Mutating an antibody Fv against a Listeria weihenstephanensis protein

The target was a cytoplasmic protein from Listeria weihenstephanensis, or possibly one domain of it: MKMIDDYCIGNKLLLATSKRCGCFHCLQIFDPREITMWLDAEDTAICPFCSIDAVLPELDELPISVDFLTELHQEWFE

The starting antibody Fv had these heavy and light chains: VH: EVQLVQSGPELKKPGASVKVSCKASGYTFTYYYINWVRQAPGQGLEWMGWISTYTGKPTYADDFKGRFVFSLDTSVSTAYLQISSLKAEDTAVYYCERTLLGLNWGQGTLVTVSS VL: DIQVTQSPSSLSASVGDRVTITCITSTDVDTSLNWYQQKPGKVPKLLISGSSRLRPGVPSRFSGSGSGTDFTLTISSLQPEDVATYYCLQSYGDPFTFGQGTKVEIK

Structure prediction before any mutation:
């Protein structure tokens, strides 16, 4: 398991191969194909619901759930 | 509050074994891997490897393949580092660290190997 | 393993000085380089993740930059409480590797 920035920055390729993703700012879980805005020359995802660059792809080491995203939100933003 | 509390210091002779514990609290233990980091006296930090708290599968850096064993007891949210056939060069502080956010380190466990 | 060369190994500077610490990796690690501070007798503390992302509660005099193989930690105005050893960590490859550390002291 890497650092959180390795999953939410420069994540276009990770998101292209994931079926699900989640934002740990607004806690929405969604299909990566809903992402329409990107930063850093279209390499870093912006959440389509809250506009924050806090989108995590679902991976074997990162199972996406509301409970998991809620824990990350509390530690990162609160 | 997230805490990682490690077992107390150990004084051992060469050839003995030691088992360091790292008890986690304040978060969902299976959501994050546990890293182990070594720091010999007056030296830098060395990354030893990690263990998946979900699968129990350890991964070791090359220098730590052999005498070093990571394990878990998920029923008590605890990770373990076992070192066998202790050598004087194993004298160090051993840290556990929760992955992903990089914010939570155990207080460290000094293992001293002396004849 | 990805080698990480940190420089200088130690430095001594006056309060208010600009301090620069450099890490060079043996292969391209994109922006997967992190900076830790370790004060004497304390556990390491994450200052900067993802090359340049300042962690909450870290003073704004700390900044990071770089991508690929060349990375820099800058303290714009050194303070007495910044006396510590600083480590970079590449988190791109398996295994992760630390730089050897930079000990920062006040003159």
């Amino acid at each position: 398991m890497k650092m959180i920035d390795d999953y939410c920055i420069g994540n276009k390729l990770l998101l292209a191969t994931s079926k699900r993703c989640g934002c740990f700012h607004c806690l929405q879980i969604f299909d990566p194909r809903e992402i329409t805005m990107w930063l850093d020359a279209e390499d870093t995802a912006i959440c389509p619901f809250c506009s924050i660059d806090a989108v995590l792809p679902e991976l074997d080491e990162l199972p996406i759930s509301v409970d998991f995203l809620t824990e990350l939100h509390q530690e990162w933003f609160e | 509050e997230v805490q990682l509390v490690q077992s107390g210091p150990e004084l051992k002779k060469p050839g003995a074994s030691v088992k360091v514990s790292c008890k986690a609290s304040g978060y969902t233990f299976t959501y994050y891997y546990i890293n182990w980091v070594r720091q010999a006296p007056g030296q830098g930090l060395e990354w030893m490897g990690w263990i998946s708290t979900y699968t129990g599968k350890p991964t070791y850096a090359d220098d730590f393949k052999g005498r070093f064993v990571f394990s878990l007891d998920t029923s008590v949210s605890t990770a373990y580092l076992q070192i066998s056939s202790l050598k004087a060069e194993d004298t160090a502080v051993y840290y556990c660290e929760r992955t992903l956010l990089g914010l939570n380190w155990g207080q460290g466990t000094l293992v001293t190997v002396s004849s | 393993d990805i080698q990480v060369t940190q420089s200088p190994s130690s430095l001594s500077a006056s309060v208010g000085d600009r301090v620069t610490i450099t890490c060079i990796t043996s292969t391209d690690v994109d922006t997967s380089l992190n900076w830790y501070q370790q004060k004497p007798g304390k556990v390491p503390k994450l200052l900067i993740s993802g090359s340049s992302r300042l962690r909450p509660g870290v003073p704004s005099r700390f900044s990071g930059s770089g991508s690929g193989t060349d990375f820099t930690l800058t303290i714009s105005s050194l303070q007495p409480e910044d006396v510590a050893t600083y480590y970079c960590l590449q988190s791109y490859g398996d295994p992760f590797t630390f730089g050897q550390g930079t000990k920062v002291e006040i003159k």

The site joined the target's N-terminal residues, M1 to I9, with a loop around E61 and a helical stretch from D67 to W76. Heavy L100 and L101 lay against hydrophobic residues, heavy R98 formed a salt bridge with target E75, and the light chain faced target D5 and D6. Numbering runs sequentially along each chain. All structures and binding effects here are computed predictions and may be mistaken. Each mutant was compared with the template, the best design up to that point.

Light G50K, in CDR-L2, raised the predicted affinity. Glycine had offered only a backbone hydrogen bond to target D5. Lysine lay along target D5, D6 and I9 and formed a salt bridge with D6, although light R53 lost its bridge to target D53. A long, positive side chain plausibly suited this acidic patch with its hydrophobic edge. The mutant became the template.

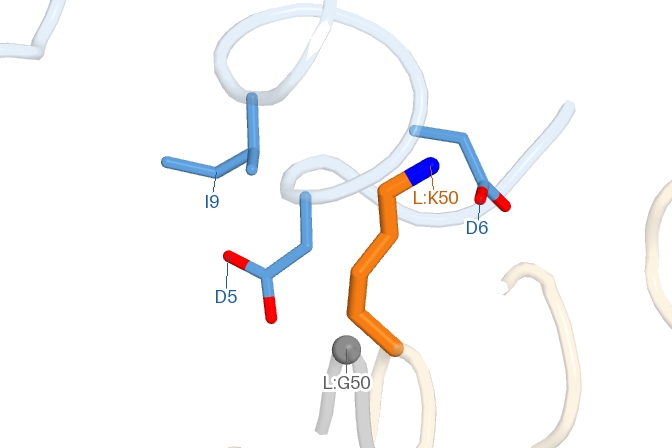
Light G50K beside target D5, D6 and I9, with the old residue in gray, the new one in orange and the target in blue. In every panel, a dashed line is a polar contact in that particular model; the text goes by what most predictions agree on, which may be fewer bonds.

The CDR-H1 pair heavy Y32F and Y33F ranked better. Each mutation removed a hydroxyl and kept the ring. Heavy F32 added target E71 to its contacts with F68 and L72, while heavy F33 moved from target M1 and E61 to D60 and E61. Target M1 left heavy T99 and L100 for heavy N35, V37 and W47, deeper between the chains. That burial may have helped, but neither mutation could be credited alone. Both were carried forward.

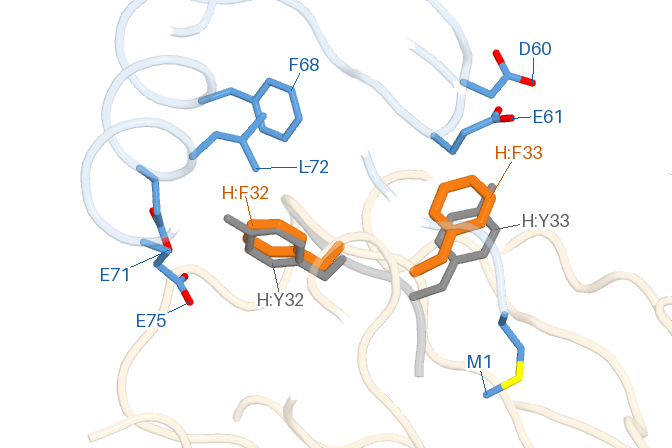
Heavy Y32F and Y33F with target M1, D60, E61, F68, E71, L72 and E75.

With light Y92S and F96Y, in CDR-L3, predicted affinity was essentially unchanged. Light residue 92 only grazed target K2 as either tyrosine or serine. Light Y96 kept the phenylalanine's contact with K2 but lost target M1, and light D30 came near the like-charged target D43. The template stayed as it was.

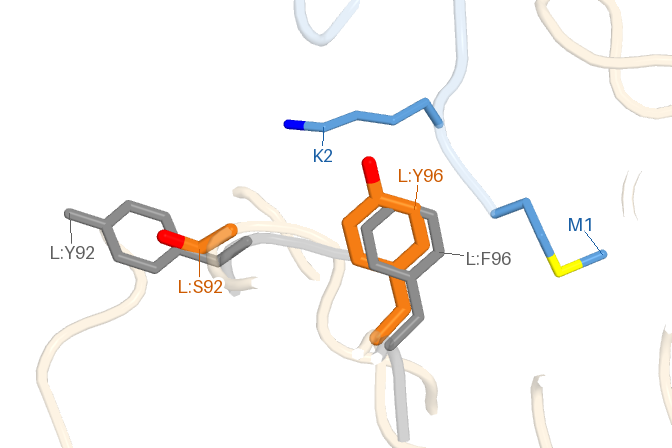
Light F96Y and Y92S near target M1 and K2.

Combining heavy T99Q with light K50H made the modelled interaction much weaker. Heavy residue 99 switched its hydrogen bond from the backbone of target K2 to that of M1, and heavy L100 lost its backbone bond to K2. Histidine still reached target D5, D6 and I9, but is shorter than lysine and mostly uncharged. Either the disturbed backbone pairing or the reduced charge could have been responsible.

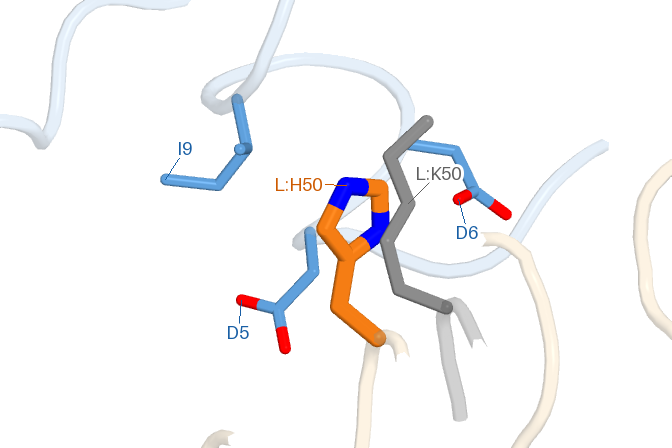
Light K50H with target D5, D6 and I9.

The mutant carrying heavy L101H and light S91R ranked far worse. In the template, heavy L101 touched target L72, E75 and W76, and the backbone of light S91 took part in a hydrogen bond with target K2. The mutant could not be placed reliably, so its contacts were unknown. An arginine may have been too bulky, or too positive, so close to that lysine.

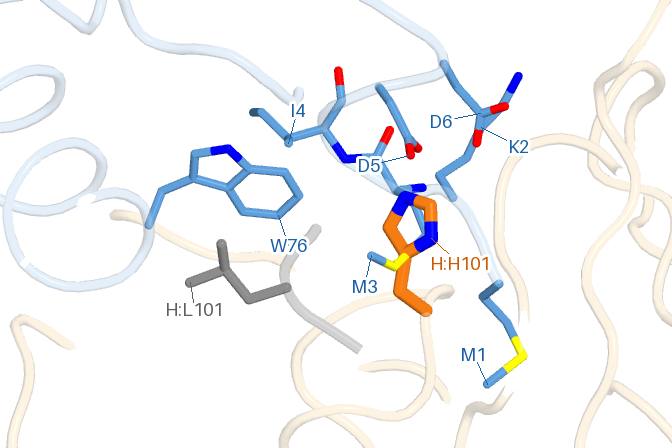
Heavy L101H, laid onto the template's pose, with target M1 to D6 and W76.

Predicted affinity fell steeply with heavy R98P and light L89M. Methionine preserved the leucine's contact with target M1. Proline, however, gave up the salt bridge to target E75 and made no lasting contact, while heavy L101 came away from target L72 and W76. Losing the charge and constraining the base of CDR-H3 seemed the likelier cause, though it was not tested separately.

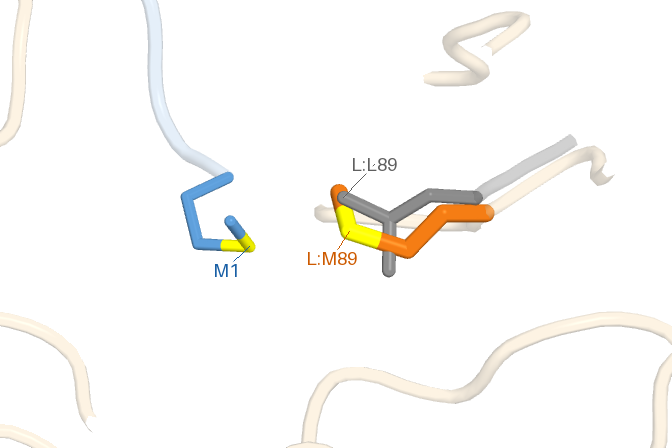
Light L89M beside target M1.

Heavy Y27N together with light R55L was expected to give a much weaker binder. Heavy Y27 had only brushed target E71 and E75, whereas light R55 had formed a salt bridge with target D5 and rested against W76. Leucine cannot supply that charge, and the tyrosine may have supported the shape of CDR-H1. With no dependable model of the complex, both explanations remained conjecture.

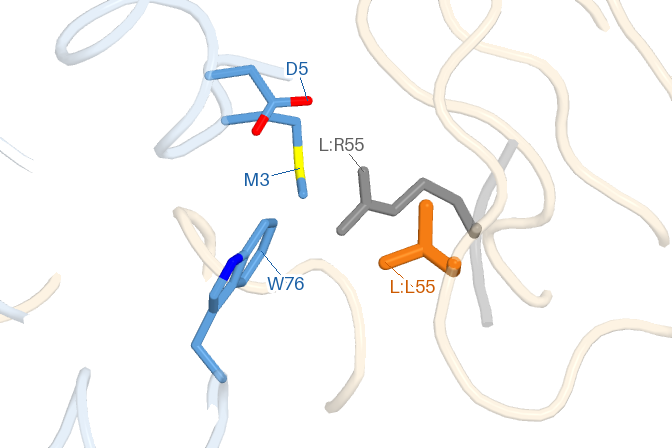
Light R55L with target M3, D5 and W76.

On its own, heavy L101P lowered the predicted affinity. Proline kept the contact with target E75 but lost L72 and W76. Next door, heavy L100 lost its backbone hydrogen bond to target I4 and its contact with F68. Proline restricts the backbone and has no amide hydrogen, so it probably distorted the tip of CDR-H3.

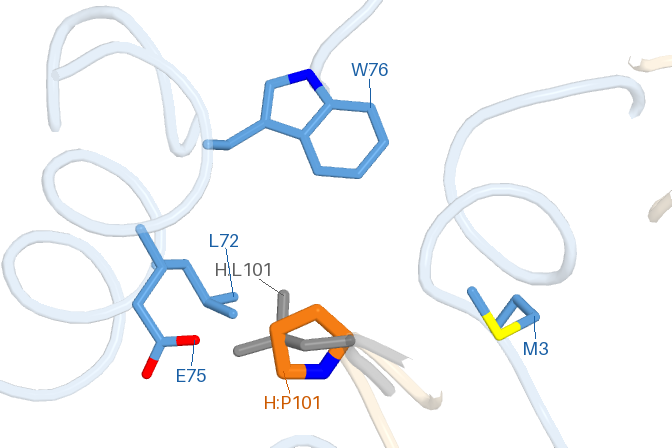
Heavy L101P with target M3, L72, E75 and W76.

The single mutation heavy F33K ranked far worse. A lysine might seem a natural partner for target D60 and E61, but it left both and touched M1 instead. Heavy residues 31, 32 and 100 also lost contacts along the target's helix. The ring apparently provided a broad surface that a flexible, charged chain could not replace.

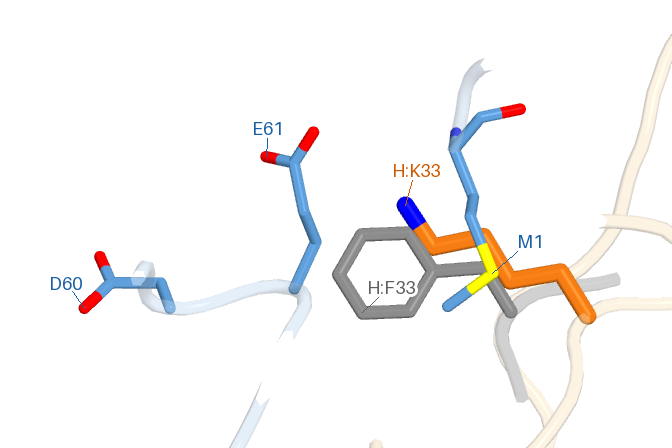
Heavy F33K with target M1, D60 and E61.

For heavy Y31F plus light N34R, the modelled interaction got weaker. Heavy F31 touched target D67, F68 and E71 just as tyrosine had. Light R34 exchanged a hydrogen bond to the backbone of target M1 for contact with M3 and a salt bridge with D5, and M1 slipped away from heavy N35 and V37. The new bridge may have come at the cost of seating the N-terminus properly.

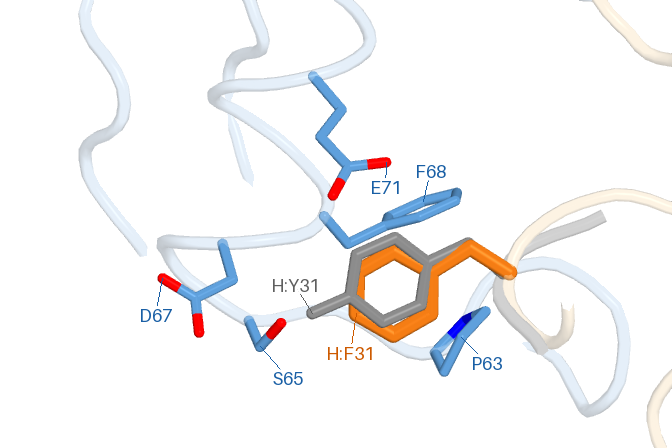
Heavy Y31F with target P63, S65, D67, F68 and E71.

Heavy L100Y and L101N together gave a lower predicted affinity. Heavy Y100 kept the backbone bonds to target K2 and I4 and the contacts with I4, Y7 and L62, and it hydrogen-bonded to the backbone of E61, but it lost F68. Heavy N101 hydrogen-bonded to target E75 and stayed against W76 while losing L72. The added polar bonds may not have repaid the cost of putting polar groups on this hydrophobic surface.

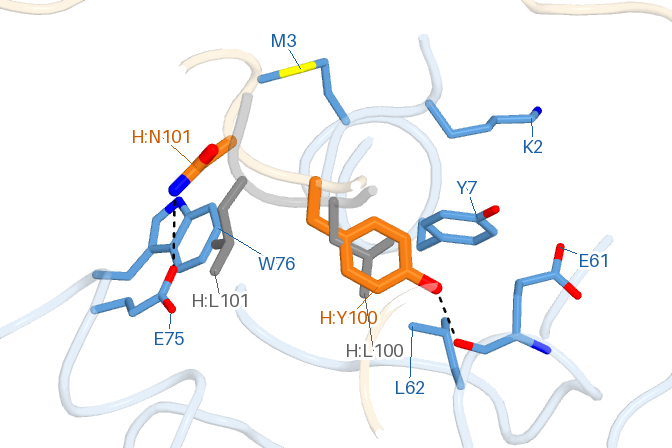
Heavy L100Y and L101N with target K2, M3, Y7, E61, L62, E75 and W76.

A much weaker binder was predicted for heavy L101I with light R55W. Both original residues had touched target W76, and the arginine had also paired with target D5. No trustworthy pose emerged to show new contacts. This mutant shared the loss of the light R55 charge with the earlier R55L mutant, which suggested a role for that salt bridge, although both carried another mutation.

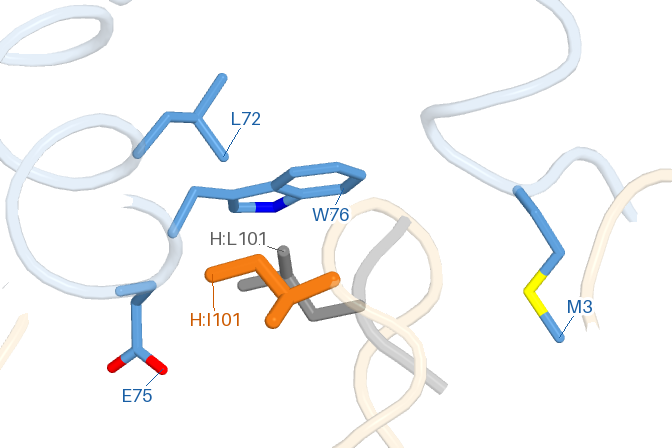
Heavy L101I with target M3, L72, E75 and W76.

Heavy N35M alone made the modelled interaction far weaker. Asparagine had lain against target M1, but methionine found no consistent partner. Target M1 left heavy V37 and met heavy F33, W50 and L100 instead. The longer side chain probably took up room that the target's own methionine needed.

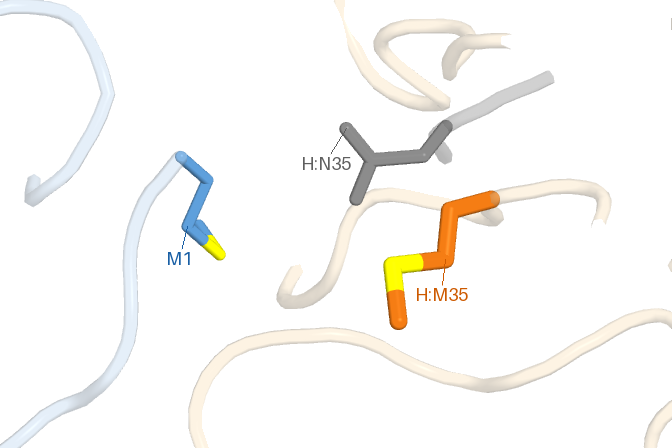
Heavy N35M beside target M1.

Light K50G, which restored the original residue, ranked far worse. The contacts with target D5, D6 and I9 dwindled to a faint touch on D5, and target M1 shifted away from heavy N35. This reversal showed that the lysine still mattered to the prediction after CDR-H1 had changed.

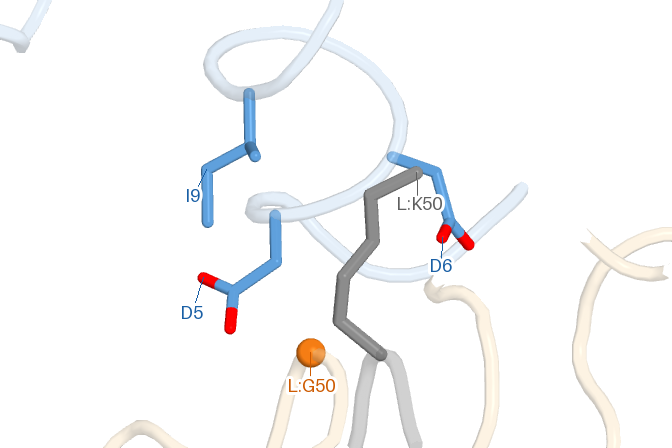
Light K50G with target D5, D6 and I9.

Heavy Y31F paired with heavy L101S was expected to be a stronger binder. Heavy F31 again kept target D67, F68 and E71. Serine retained only target W76 of the leucine's partners, while heavy L100 gained W76 and lost F68. The smaller residue may have let the loop settle differently, but the contacts did not clearly explain the gain, and neither mutation was tested alone. This mutant became the template.

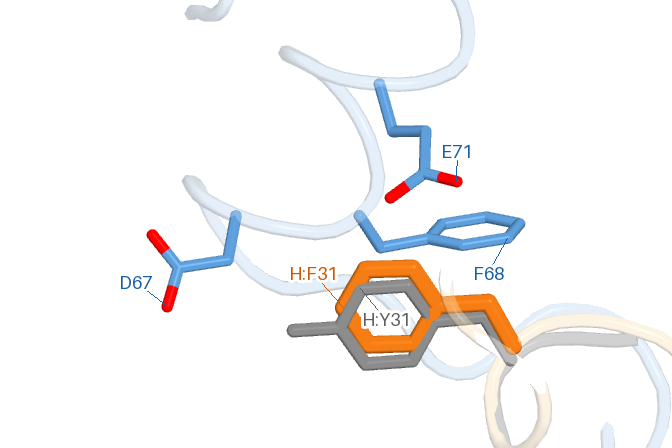
Heavy Y31F with target D67, F68 and E71.

With heavy F31R and light N34D, predicted affinity was lower. Heavy R31 formed salt bridges with target D67 and E71 and still touched F68. Light D34 kept the hydrogen bond to the backbone of target M1 but placed a negative charge near target D6. That repulsion, or the loss of the ring, may have outweighed bridges that were probably exposed to water. The template was retained.

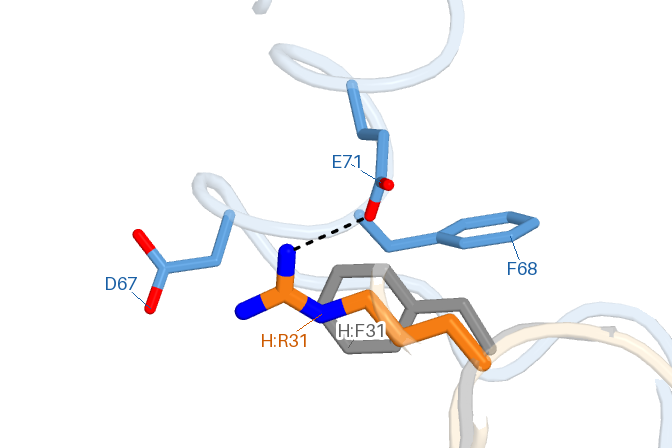
Heavy F31R with target D67, F68 and E71.

The best design carried heavy Y31F, Y32F, Y33F and L101S along with light G50K. It ranked far better than the start, and its interface was predicted with confidence: VH: EVQLVQSGPELKKPGASVKVSCKASGYTFTFFFINWVRQAPGQGLEWMGWISTYTGKPTYADDFKGRFVFSLDTSVSTAYLQISSLKAEDTAVYYCERTLSGLNWGQGTLVTVSS VL: DIQVTQSPSSLSASVGDRVTITCITSTDVDTSLNWYQQKPGKVPKLLISKSSRLRPGVPSRFSGSGSGTDFTLTISSLQPEDVATYYCLQSYGDPFTFGQGTKVEIK

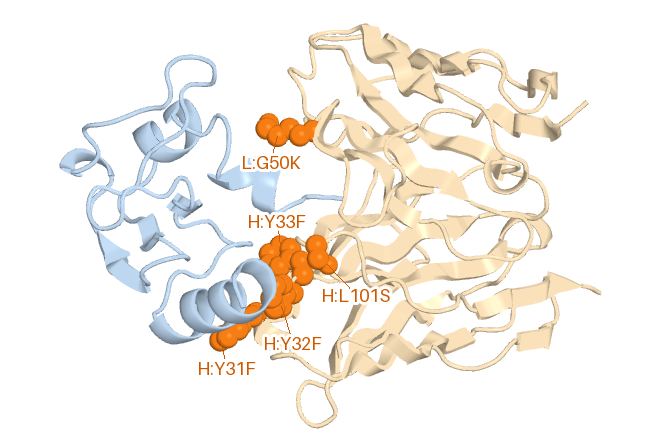
The final complex, with the target in pale blue, the antibody in pale orange and the mutated side chains as orange spheres.

Overall, the predictions favored a binder that left room for target M1 between the chains. Asparagines at heavy 35 and light 34 suited that pocket, while mutants with longer or charged residues there ranked worse. Beside it, heavy L100 paired its backbone with target K2 and I4 and set its side chain among I4, Y7, L62 and W76. Heavy 101 could be as small as serine, but proline was disfavored.

The predictions also favored positive charge at particular places. The clearest case was lysine at light 50, over target D5, D6 and I9. Arginines at light 55 and heavy 98, facing target D5 and E75, appeared worth keeping, though that evidence came from paired mutations. Across heavy 31 to 33, the best design used phenylalanine rings against the target's helix and its D60 and E61 loop. The changes to avoid were those that crowded target M1, distorted CDR-H3 or traded one of these rings for a charge simply because an acidic residue lay nearby.